The target was a transthyretin-related family domain from the nematode Caenorhabditis elegans. The site in question spanned several strands, their neighbouring loops and a short helical stretch near the C-terminus.

Target sequence: MHFFLRLVFLIYGLQALTKFRFTGEFKCKHKFLRSHVVVYEDDEVFDNVISKHHYVFHTNAPHMYLVEAEDTNDGLPKFLDSYFELYMIIVHDCTDNGKYKLLTVDLGSYYIKDGQYDETRNIDLNNAGEWTNEVIGTKAMVMSKIFIFNV

Starting design, a 69-residue helical minibinder: DDEEVLSDPARQLEALELMHRIADLNDRAKGDPRFRDASSRFYDALDEARNIEAATAEIEEVLAEYEAQ

Backbone model:
């Protein structure tokens, strides 16, 4: 039997699927909020989108959010200590004039593992970030489905 | 009470979780009328702020069947 082929399967079988679930509150003084969130892996060559589903949310207070993301290790076997470095881009209208700002939030580093991280982060959006003329849902490199939490 | 669901953070998070489960299954299940109809009623219930409990129960049943496969 092929010893070389078994070594190849062993190496591939050591890759990890790392899942992320980020939840919390977008703090916003307004009753009504539009937001769009994308999670990226910071890579020395190209940053990659790792969030799975991209919605434009229309929420009433409280402004809860949930983002699910996942990634495999980037060519490193899981027996080597490696990290994902993550950040979140939020495009939102929690501003004094209703125009959009783009906020980048550093999420930090996470060990690559077979499993899931569950992280709660409350993020203050009030006038946060830089002004943008981006059509919401497109500047983050992903077209999005609109979802509305109306009452 | 449907208004209580939309104003309660824990219930909003449960609805968000259901949305992600629906999206995860969409490629597998979009051809199934039962999945499409239950999903549509769930989104309509959230948008209209009515029948949320019934629509949630319906979509949860469909999701559980697919996730058990």
């Amino acid at each position: 039997m092929h010893f070389f082929l078994r070594l190849v399967f062993l190496i591939y079988g050591l890759q990890a699927l790392t899942k992320f679930r980020f939840t919390g509150e977008f703090k916003c003084k307004h009753k009504f909020l539009r937001s769009h969130v994308v999670v990226y892996e910071d890579d020395e060559v190209f940053d990659n989108v790792i969030s799975k589903h991209h919605y434009v949310f229309h929420t009433n207070a409280p402004h809860m959010y949930l983002v699910e993301a996942e990634d495999t290790n980037d060519g490193l076997p899981k027996f080597l200590d490696s990290y994902f470095e993550l950040y979140m881009i939020i495009v939102h209208d929690c501003t004094d004039n209703g125009k959009y700002k783009l906020l980048t939030v550093d999420l930090g580093s996470y060990y690559i593992k077979d499993g899931q991280y569950d992280e709660t982060r409350n993020i203050d959006l009030n006038n946060a970030g830089e002004w943008t003329n981006e059509v919401i849902g497109t500047k983050a490199m992903v077209m999005s489905k609109i979802f509305i939490f109306n009452v | 009470d449907d208004e209580e669901v939309l104003s309660d953070p824990a219930r909003q998070l449960e609805a968000l979780e259901l949305m992600h489960r629906i999206a995860d299954l969409n490629d597998r299940a979009k051809g199934d009328p039962r999945f499409r109809d239950a999903s549509s009623r769930f989104y309509d219930a959230l948008d209209e702020a009515r029948n949320i409990e019934a629509a949630t129960a319906e979509i949860e049943e469909v999701l559980a069947e697919y996730e058990a496969q």

All structures and binding outcomes here were predicted from models of the complex, and none was measured. At the start, the binder's second helix lay across target Phe57, Met64, Tyr65 and Leu66, with charged partners at Arg21 and Lys52. All three binder helices reached target Phe149. Each trial made substitutions in the incumbent, the best binder so far, and was compared with it.

## Trial 1: positions 7 and 13

Binder Ser7 was changed to Thr, and Leu13 to Ile. Ser7 had only grazed target Pro62, while Leu13 had rested on Met64. With both installed, the binder was predicted to be about equivalent, and the starting design remained the incumbent.

Thr7 still just brushed Pro62, and Ile13 reached target Thr23 as well as Met64. Both substitutions largely preserved side-chain character, which may explain the small effect.

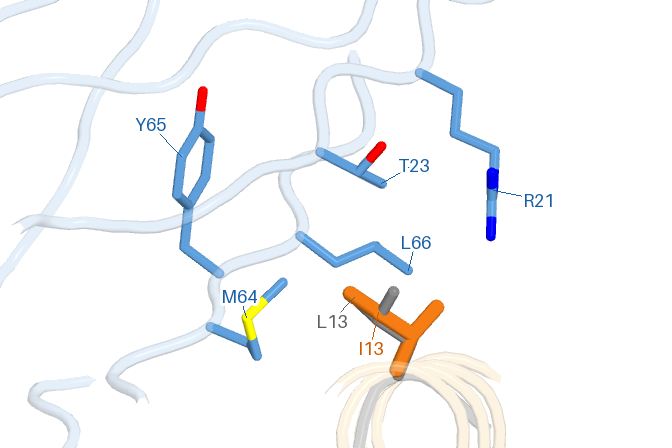
Leu13 to Ile near target Thr23, Met64 and Leu66, with the old side chain gray, the new one orange and target residues blue. Only one of the repeated predictions is pictured each time, with dashes for its possible hydrogen bonds; a bond that most other predictions lack is treated as absent in the text.

## Trial 2: positions 13 and 16

Binder Leu13 to Ile was paired with Leu16 to Met. Leu13 had touched target Met64, and Leu16 had sat against Phe57, Met64, Tyr65 and Leu66. The pair improved predicted affinity and was carried forward.

Ile13 added target Leu66, while Met16 kept its predecessor's partners and reached Phe149. Methionine is longer and more flexible than leucine, so it may have fitted this broad hydrophobic patch better, although it was not tested alone.

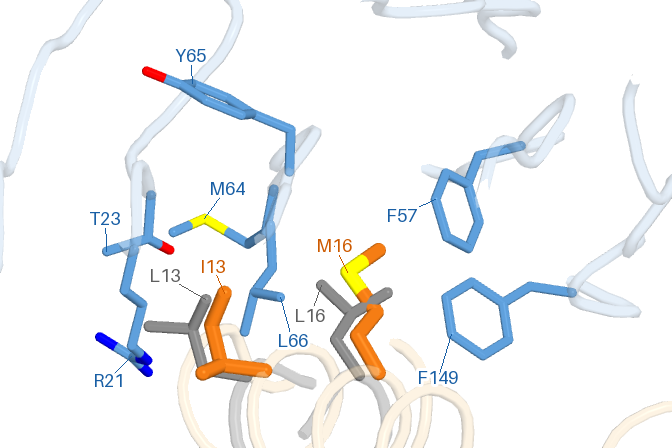
Leu16 to Met and Leu13 to Ile, with target residues including Phe57, Met64, Leu66 and Phe149.

## Trial 3: positions 24 and 46

Binder Asp24 was changed to Tyr, and Leu46 to Phe. Asp24 had formed a salt bridge with target Lys52 and a hydrogen bond with His53, while lying near the like-charged Glu68. Leu46 had leaned on Phe149. Computed affinity fell sharply, and the incumbent stayed.

The variant could not be placed reliably on the target. Trading a salt-bridging carboxylate for a bulky ring was a plausible cause, but Phe46 could also have contributed.

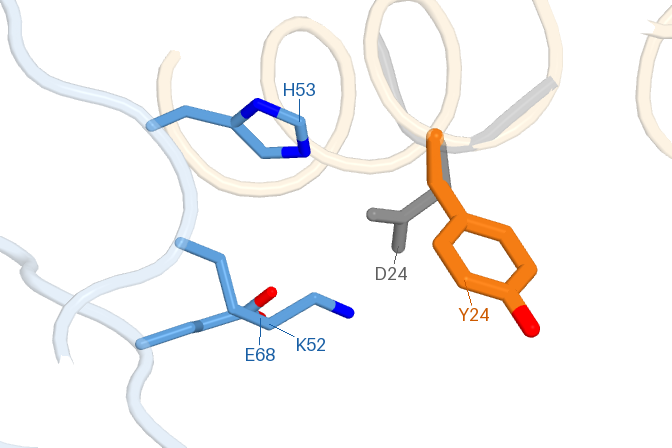
Asp24 to Tyr, laid onto the earlier design's pose, near target Lys52, His53 and Glu68.

## Trial 4: position 46

Binder Leu46, in the third helix and in contact with target Phe149, was changed to Tyr. With this substitution, the binder was predicted to be superior, and it became the incumbent.

The binder settled into a different pose, with the backbone of Tyr46 hydrogen-bonded to target His58. Binder Leu6 now packed against target Asn60 and formed a backbone-to-backbone hydrogen bond with it, while binder Gln12 met target Thr59. The benefit probably came from this broader reseating, a reminder that one side chain can alter distant contacts.

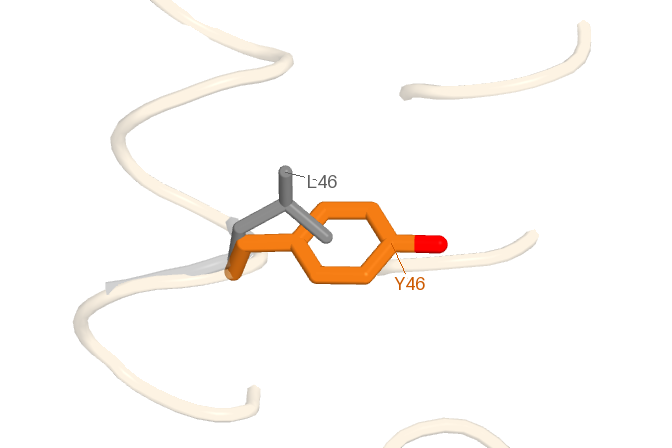
Leu46 to Tyr, with the old binder laid onto the new pose and no target residue close enough to draw.

## Trial 5: position 47

Binder Asp47, which had hydrogen-bonded to target Tyr55, was changed to Asn. This weakened predicted affinity and was not kept.

Asn47 bonded to the backbone of target Ile148 instead, and the binder moved, losing its contacts with Thr59 and Asn60. Asparagine matches aspartate in size but is neutral, so the carboxylate, a stronger hydrogen-bond acceptor, may have helped hold the pose.

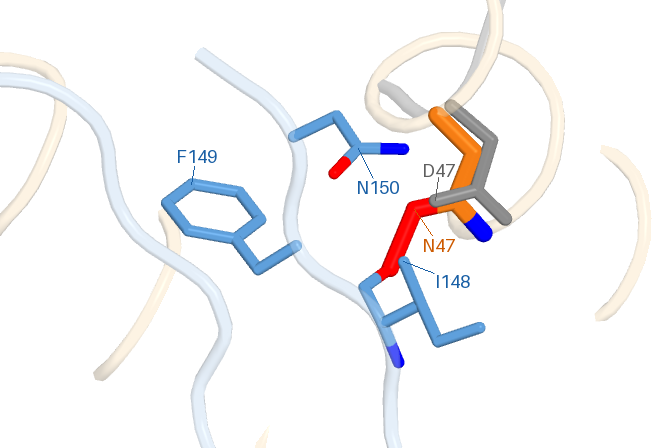
Asp47 to Asn, with the old binder laid onto the new pose, near target Ile148, Phe149 and Asn150.

## Trial 6: positions 6 and 19

Binder Leu6 was changed to Met, and Met19 to Asn. Leu6 had packed against target Asn60 and shared a backbone hydrogen bond with it, while Met19 had lain on His53 and Phe57. Modelled affinity dropped steeply, leaving the incumbent in place.

In a shifted pose, Met6 met target Asn150 and Val151, and Asn19 only skimmed Ile146, Phe147 and Ile148. A short polar amide was probably a poor replacement for methionine against aromatic rings, though the two substitutions could not be separated.

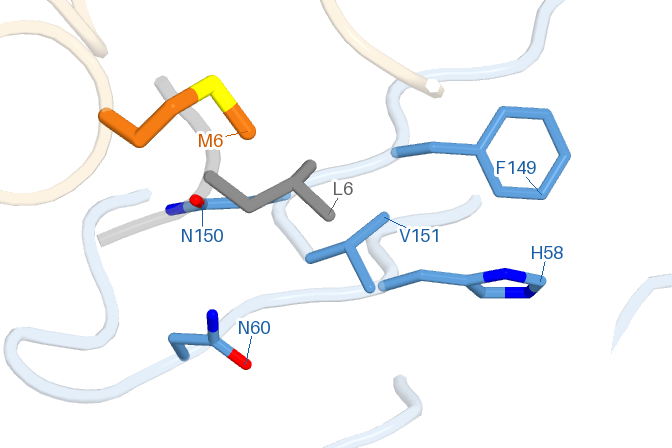
Leu6 to Met, with target His58, Asn60, Phe149, Asn150 and Val151.

## Trial 7: position 27

Binder Asp27, which had no stable contact with the target, was changed to Glu. The resulting binder was predicted to be inferior and was set aside.

Glu27 kept the negative charge and also found no lasting partner. The contacts did not explain the decline.

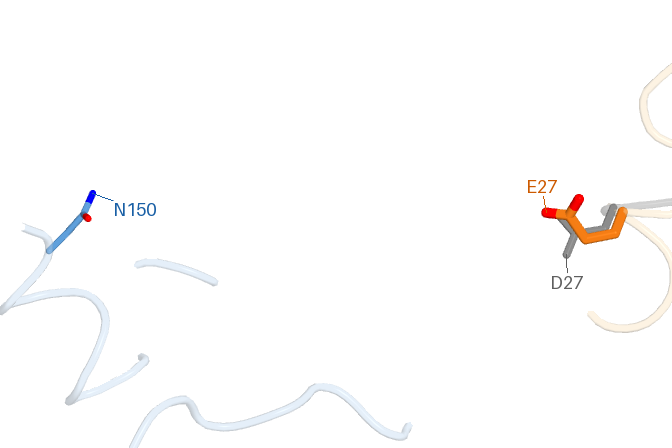
Asp27 to Glu, with target Asn150.

## Trial 8: positions 36 and 47

Binder Arg36 was changed to Tyr, and Asp47 to Gly. Arg36 had made no consistent target contact, whereas Asp47 had bonded to target Tyr55. The pair lowered predicted affinity, and the incumbent stood.

Tyr36 stayed unengaged, Gly47 scarcely reached target Asn150, and the binder again slid away from Thr59 and Asn60. Glycine lacks a side chain for bonding to Tyr55 and tends to destabilize helices, making it the likelier cause.

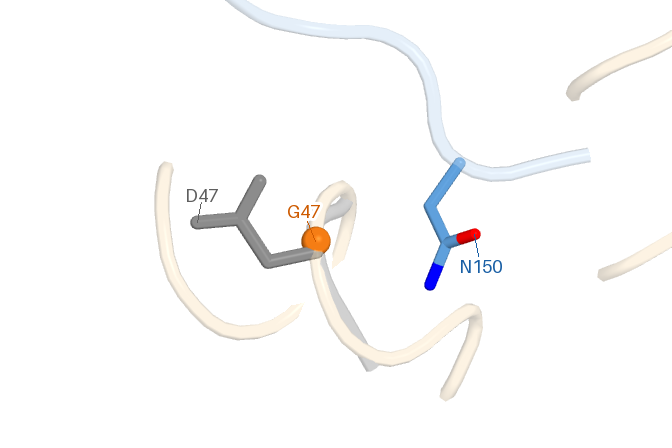
Asp47 to Gly, with the old binder laid onto the new pose, near target Asn150.

## Trial 9: positions 30 and 47

Binder Lys30 to Val was combined with Asp47 to Arg. Lys30 had no regular partner on the target, and Asp47 had its hydrogen bond to target Tyr55. Computed affinity went far down, so neither substitution was retained.

Neither new residue engaged the target steadily, and the pose shifted off Thr59 and Asn60. Arginine reversed the charge and could not replace aspartate as an acceptor, which probably mattered, although valine is also a poor helix former.

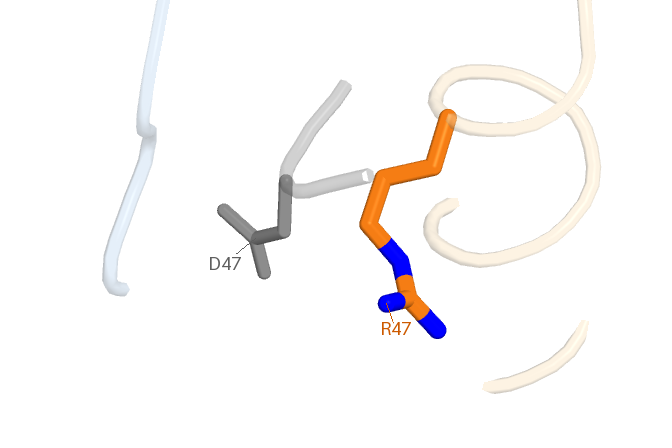
Asp47 to Arg, with the old binder laid onto the new pose and no target residue close enough to draw.

## Trial 10: positions 23 and 47

Binder Ala23 was changed to Leu, and Asp47 to Trp. Ala23 had lightly touched target Lys52 and His53, and Asp47 had bonded to Tyr55. With both installed, the binder was predicted to be far inferior and was dropped.

Leu23 packed against target His53, but Trp47 found no stable partner. As with every replacement of Asp47, the binder moved and lost Thr59 and Asn60, suggesting that the aspartate supported the whole arrangement.

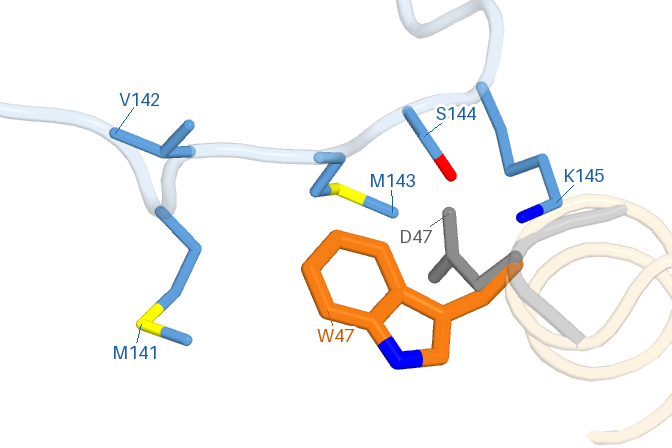
Asp47 to Trp, with the old binder laid onto the new pose, near target Met141 through Lys145.

## Trial 11: positions 15 and 26

Binder Ala15 was changed to Leu, and Asn26 to His. Neither original residue had been in steady contact with the target. The pair raised predicted affinity, and this variant became the incumbent.

Leu15 still had no lasting target contact, and His26 only brushed target Phe147 and Val151. Elsewhere, the backbone of binder Glu3 bonded to target Asn60, binder Glu17 packed on target Leu66, and binder Tyr46 now bonded to the backbone of target His58. The effect was probably indirect, perhaps through packing within the binder, and could not be assigned to either substitution.

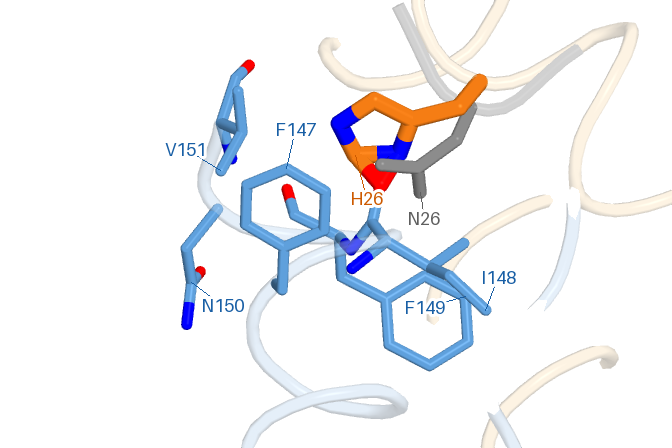
Asn26 to His, with target Phe147 through Val151.

## Trial 12: positions 7 and 16

Binder Ser7 was changed to Thr, and Met16 back to Leu. Ser7 by now hydrogen-bonded to target Asn60, while Met16 covered Phe57, Met64, Tyr65 and Leu66. Modelled affinity fell a long way, and the incumbent was kept.

Thr7 merely grazed target Pro62, Leu16 retained only Met64 and Tyr65, and the shifted binder lost its first helix's bonds to Asn60. Either substitution could have been responsible. Thr7 had appeared harmless in trial 1, but the serine then had no hydrogen bond to lose.

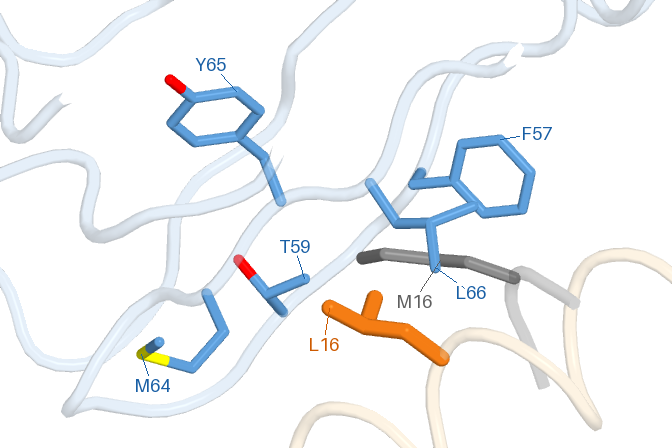
Met16 to Leu, with target Phe57, Thr59, Met64, Tyr65 and Leu66.

## Trial 13: positions 17 and 39

Binder Glu17 was changed to Lys, and Ser39 to His. Glu17 had formed a salt bridge with target Arg21 and packed on Leu66, while Ser39 had no steady partner. The variant was predicted to be an equivalent binder and did not displace the incumbent.

Lys17 still lay against target Leu66 but put a positive charge beside Arg21, and His39 stayed unengaged. The salt bridge apparently contributed little, perhaps because water screened the charges.

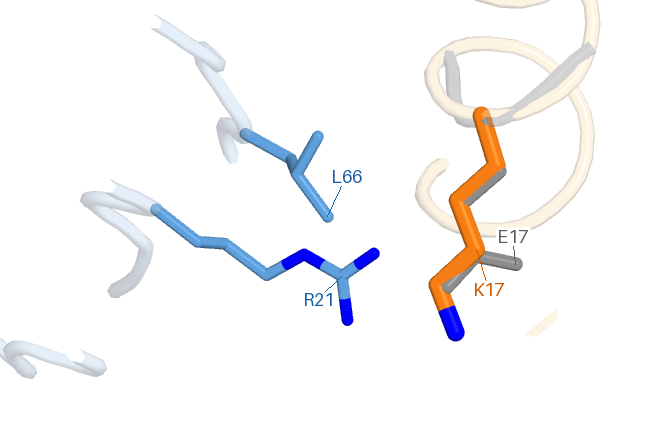
Glu17 to Lys, with target Arg21 and Leu66.

## Trial 14: positions 16 and 23

Binder Met16 was changed to Asp, and Ala23 to Phe. Met16 had occupied the target patch of Phe57, Met64, Tyr65 and Leu66, and Ala23 had rested on His53. The pair greatly weakened predicted affinity and was discarded.

No dependable pose emerged. Burying a carboxylate against hydrophobic residues is costly and was a likely cause, though Phe23 may also have crowded target His53.

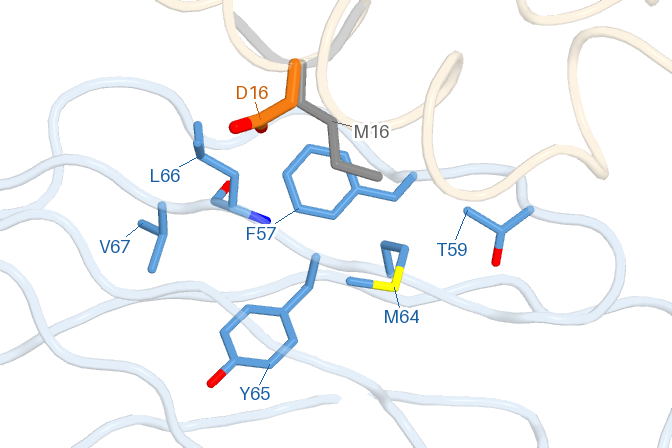
Met16 to Asp, laid onto the earlier design's pose, with target residues including Phe57, Met64, Tyr65 and Leu66.

## Trial 15: position 20

Binder His20 was changed to Val. The histidine had touched target His53, Leu66, Val67 and Glu68, and hydrogen-bonded to the backbone of Glu68. Computed affinity stayed about level, so the incumbent remained.

Val20 packed only against target Glu68. Meanwhile, binder Met19 gained target Tyr55, and binder Asp24 no longer sat near the like charge of Glu68. These changes may have offset the losses, or the histidine may have contributed less than its contacts suggested.

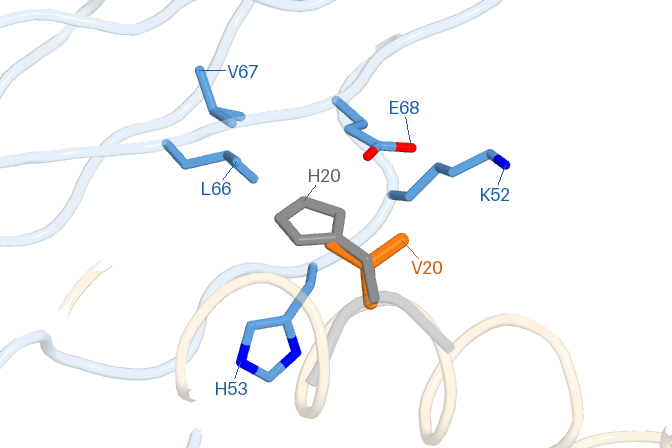
His20 to Val, with target Lys52, His53, Leu66, Val67 and Glu68.

## Trial 16: position 22

Binder Ile22, which had no persistent target contact, was changed to Lys. With lysine installed, the binder was predicted to be much inferior and was not carried forward.

Lys22 made no steady contact either, yet the pose changed and contacts with target Thr59 and Asn60 were lost. Ile22 may have supported the packing of the binder's own helices, a role poorly suited to a charged side chain.

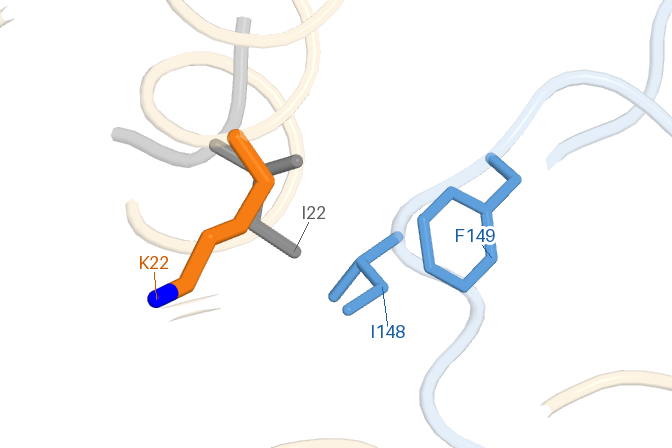
Ile22 to Lys, with target Ile148 and Phe149.

## Trial 17: positions 7 and 39

Binder Ser7 was changed to Phe, and Ser39 to Ile. Ser7 had hydrogen-bonded to target Asn60, and Ser39 had no stable target contact. The pair severely reduced predicted affinity, and the incumbent held.

The modelled placement was too uncertain to read contacts from. Phenylalanine removed the hydroxyl and added bulk beside the target's Asn60 to Pro62 segment, a plausible cause, although Ile39 was not tested separately.

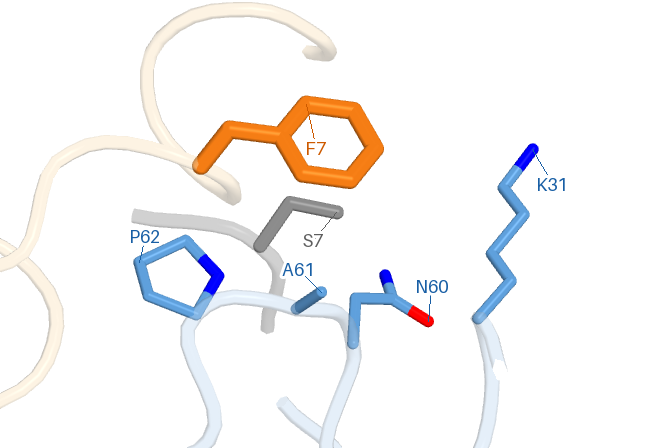
Ser7 to Phe, with target Lys31, Asn60, Ala61 and Pro62.

## The final design

The best design was the one from trial 11, carrying Leu13 to Ile, Ala15 to Leu, Leu16 to Met, Asn26 to His and Leu46 to Tyr. It was predicted to bind far better than the starting design, and its interface was modelled with confidence.

Final sequence: DDEEVLSDPARQIELMELMHRIADLHDRAKGDPRFRDASSRFYDAYDEARNIEAATAEIEEVLAEYEAQ

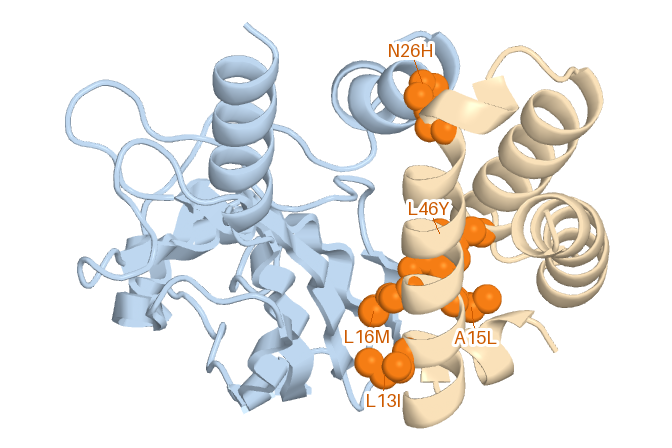
The final complex, with the target pale blue, the binder pale orange and side chains that differ from the start shown as orange spheres.

## What the predictions favored

Along the binder's second helix, the predictions favored hydrophobic side chains: Ile13 on target Met64 and Leu66, Met16 across Phe57, Met64, Tyr65 and Leu66, and Met19 on His53 and Phe57. In the third helix, they favored Tyr46, which finally lay against target Tyr55, Phe57 and His58, and Asp47, which hydrogen-bonded to Tyr55 and His58.

Target Thr59 and Asn60 marked the preferred pose. Binder Gln12 engaged both, while the small polar Ser7 and the backbones of Glu3 and Leu6 bonded to Asn60. Variants that shifted away from these contacts consistently had weaker predicted binding.

Binder positions 17 and 20 appeared tolerant despite their contacts. The clearest things to avoid were replacing Asp47 and putting a charge at position 22, and even Asp27 to Glu was disfavored. Paired substitutions also argued, less directly, against charged or polar residues at 16 and 19, and against bulky ones at 7, 23 and 24.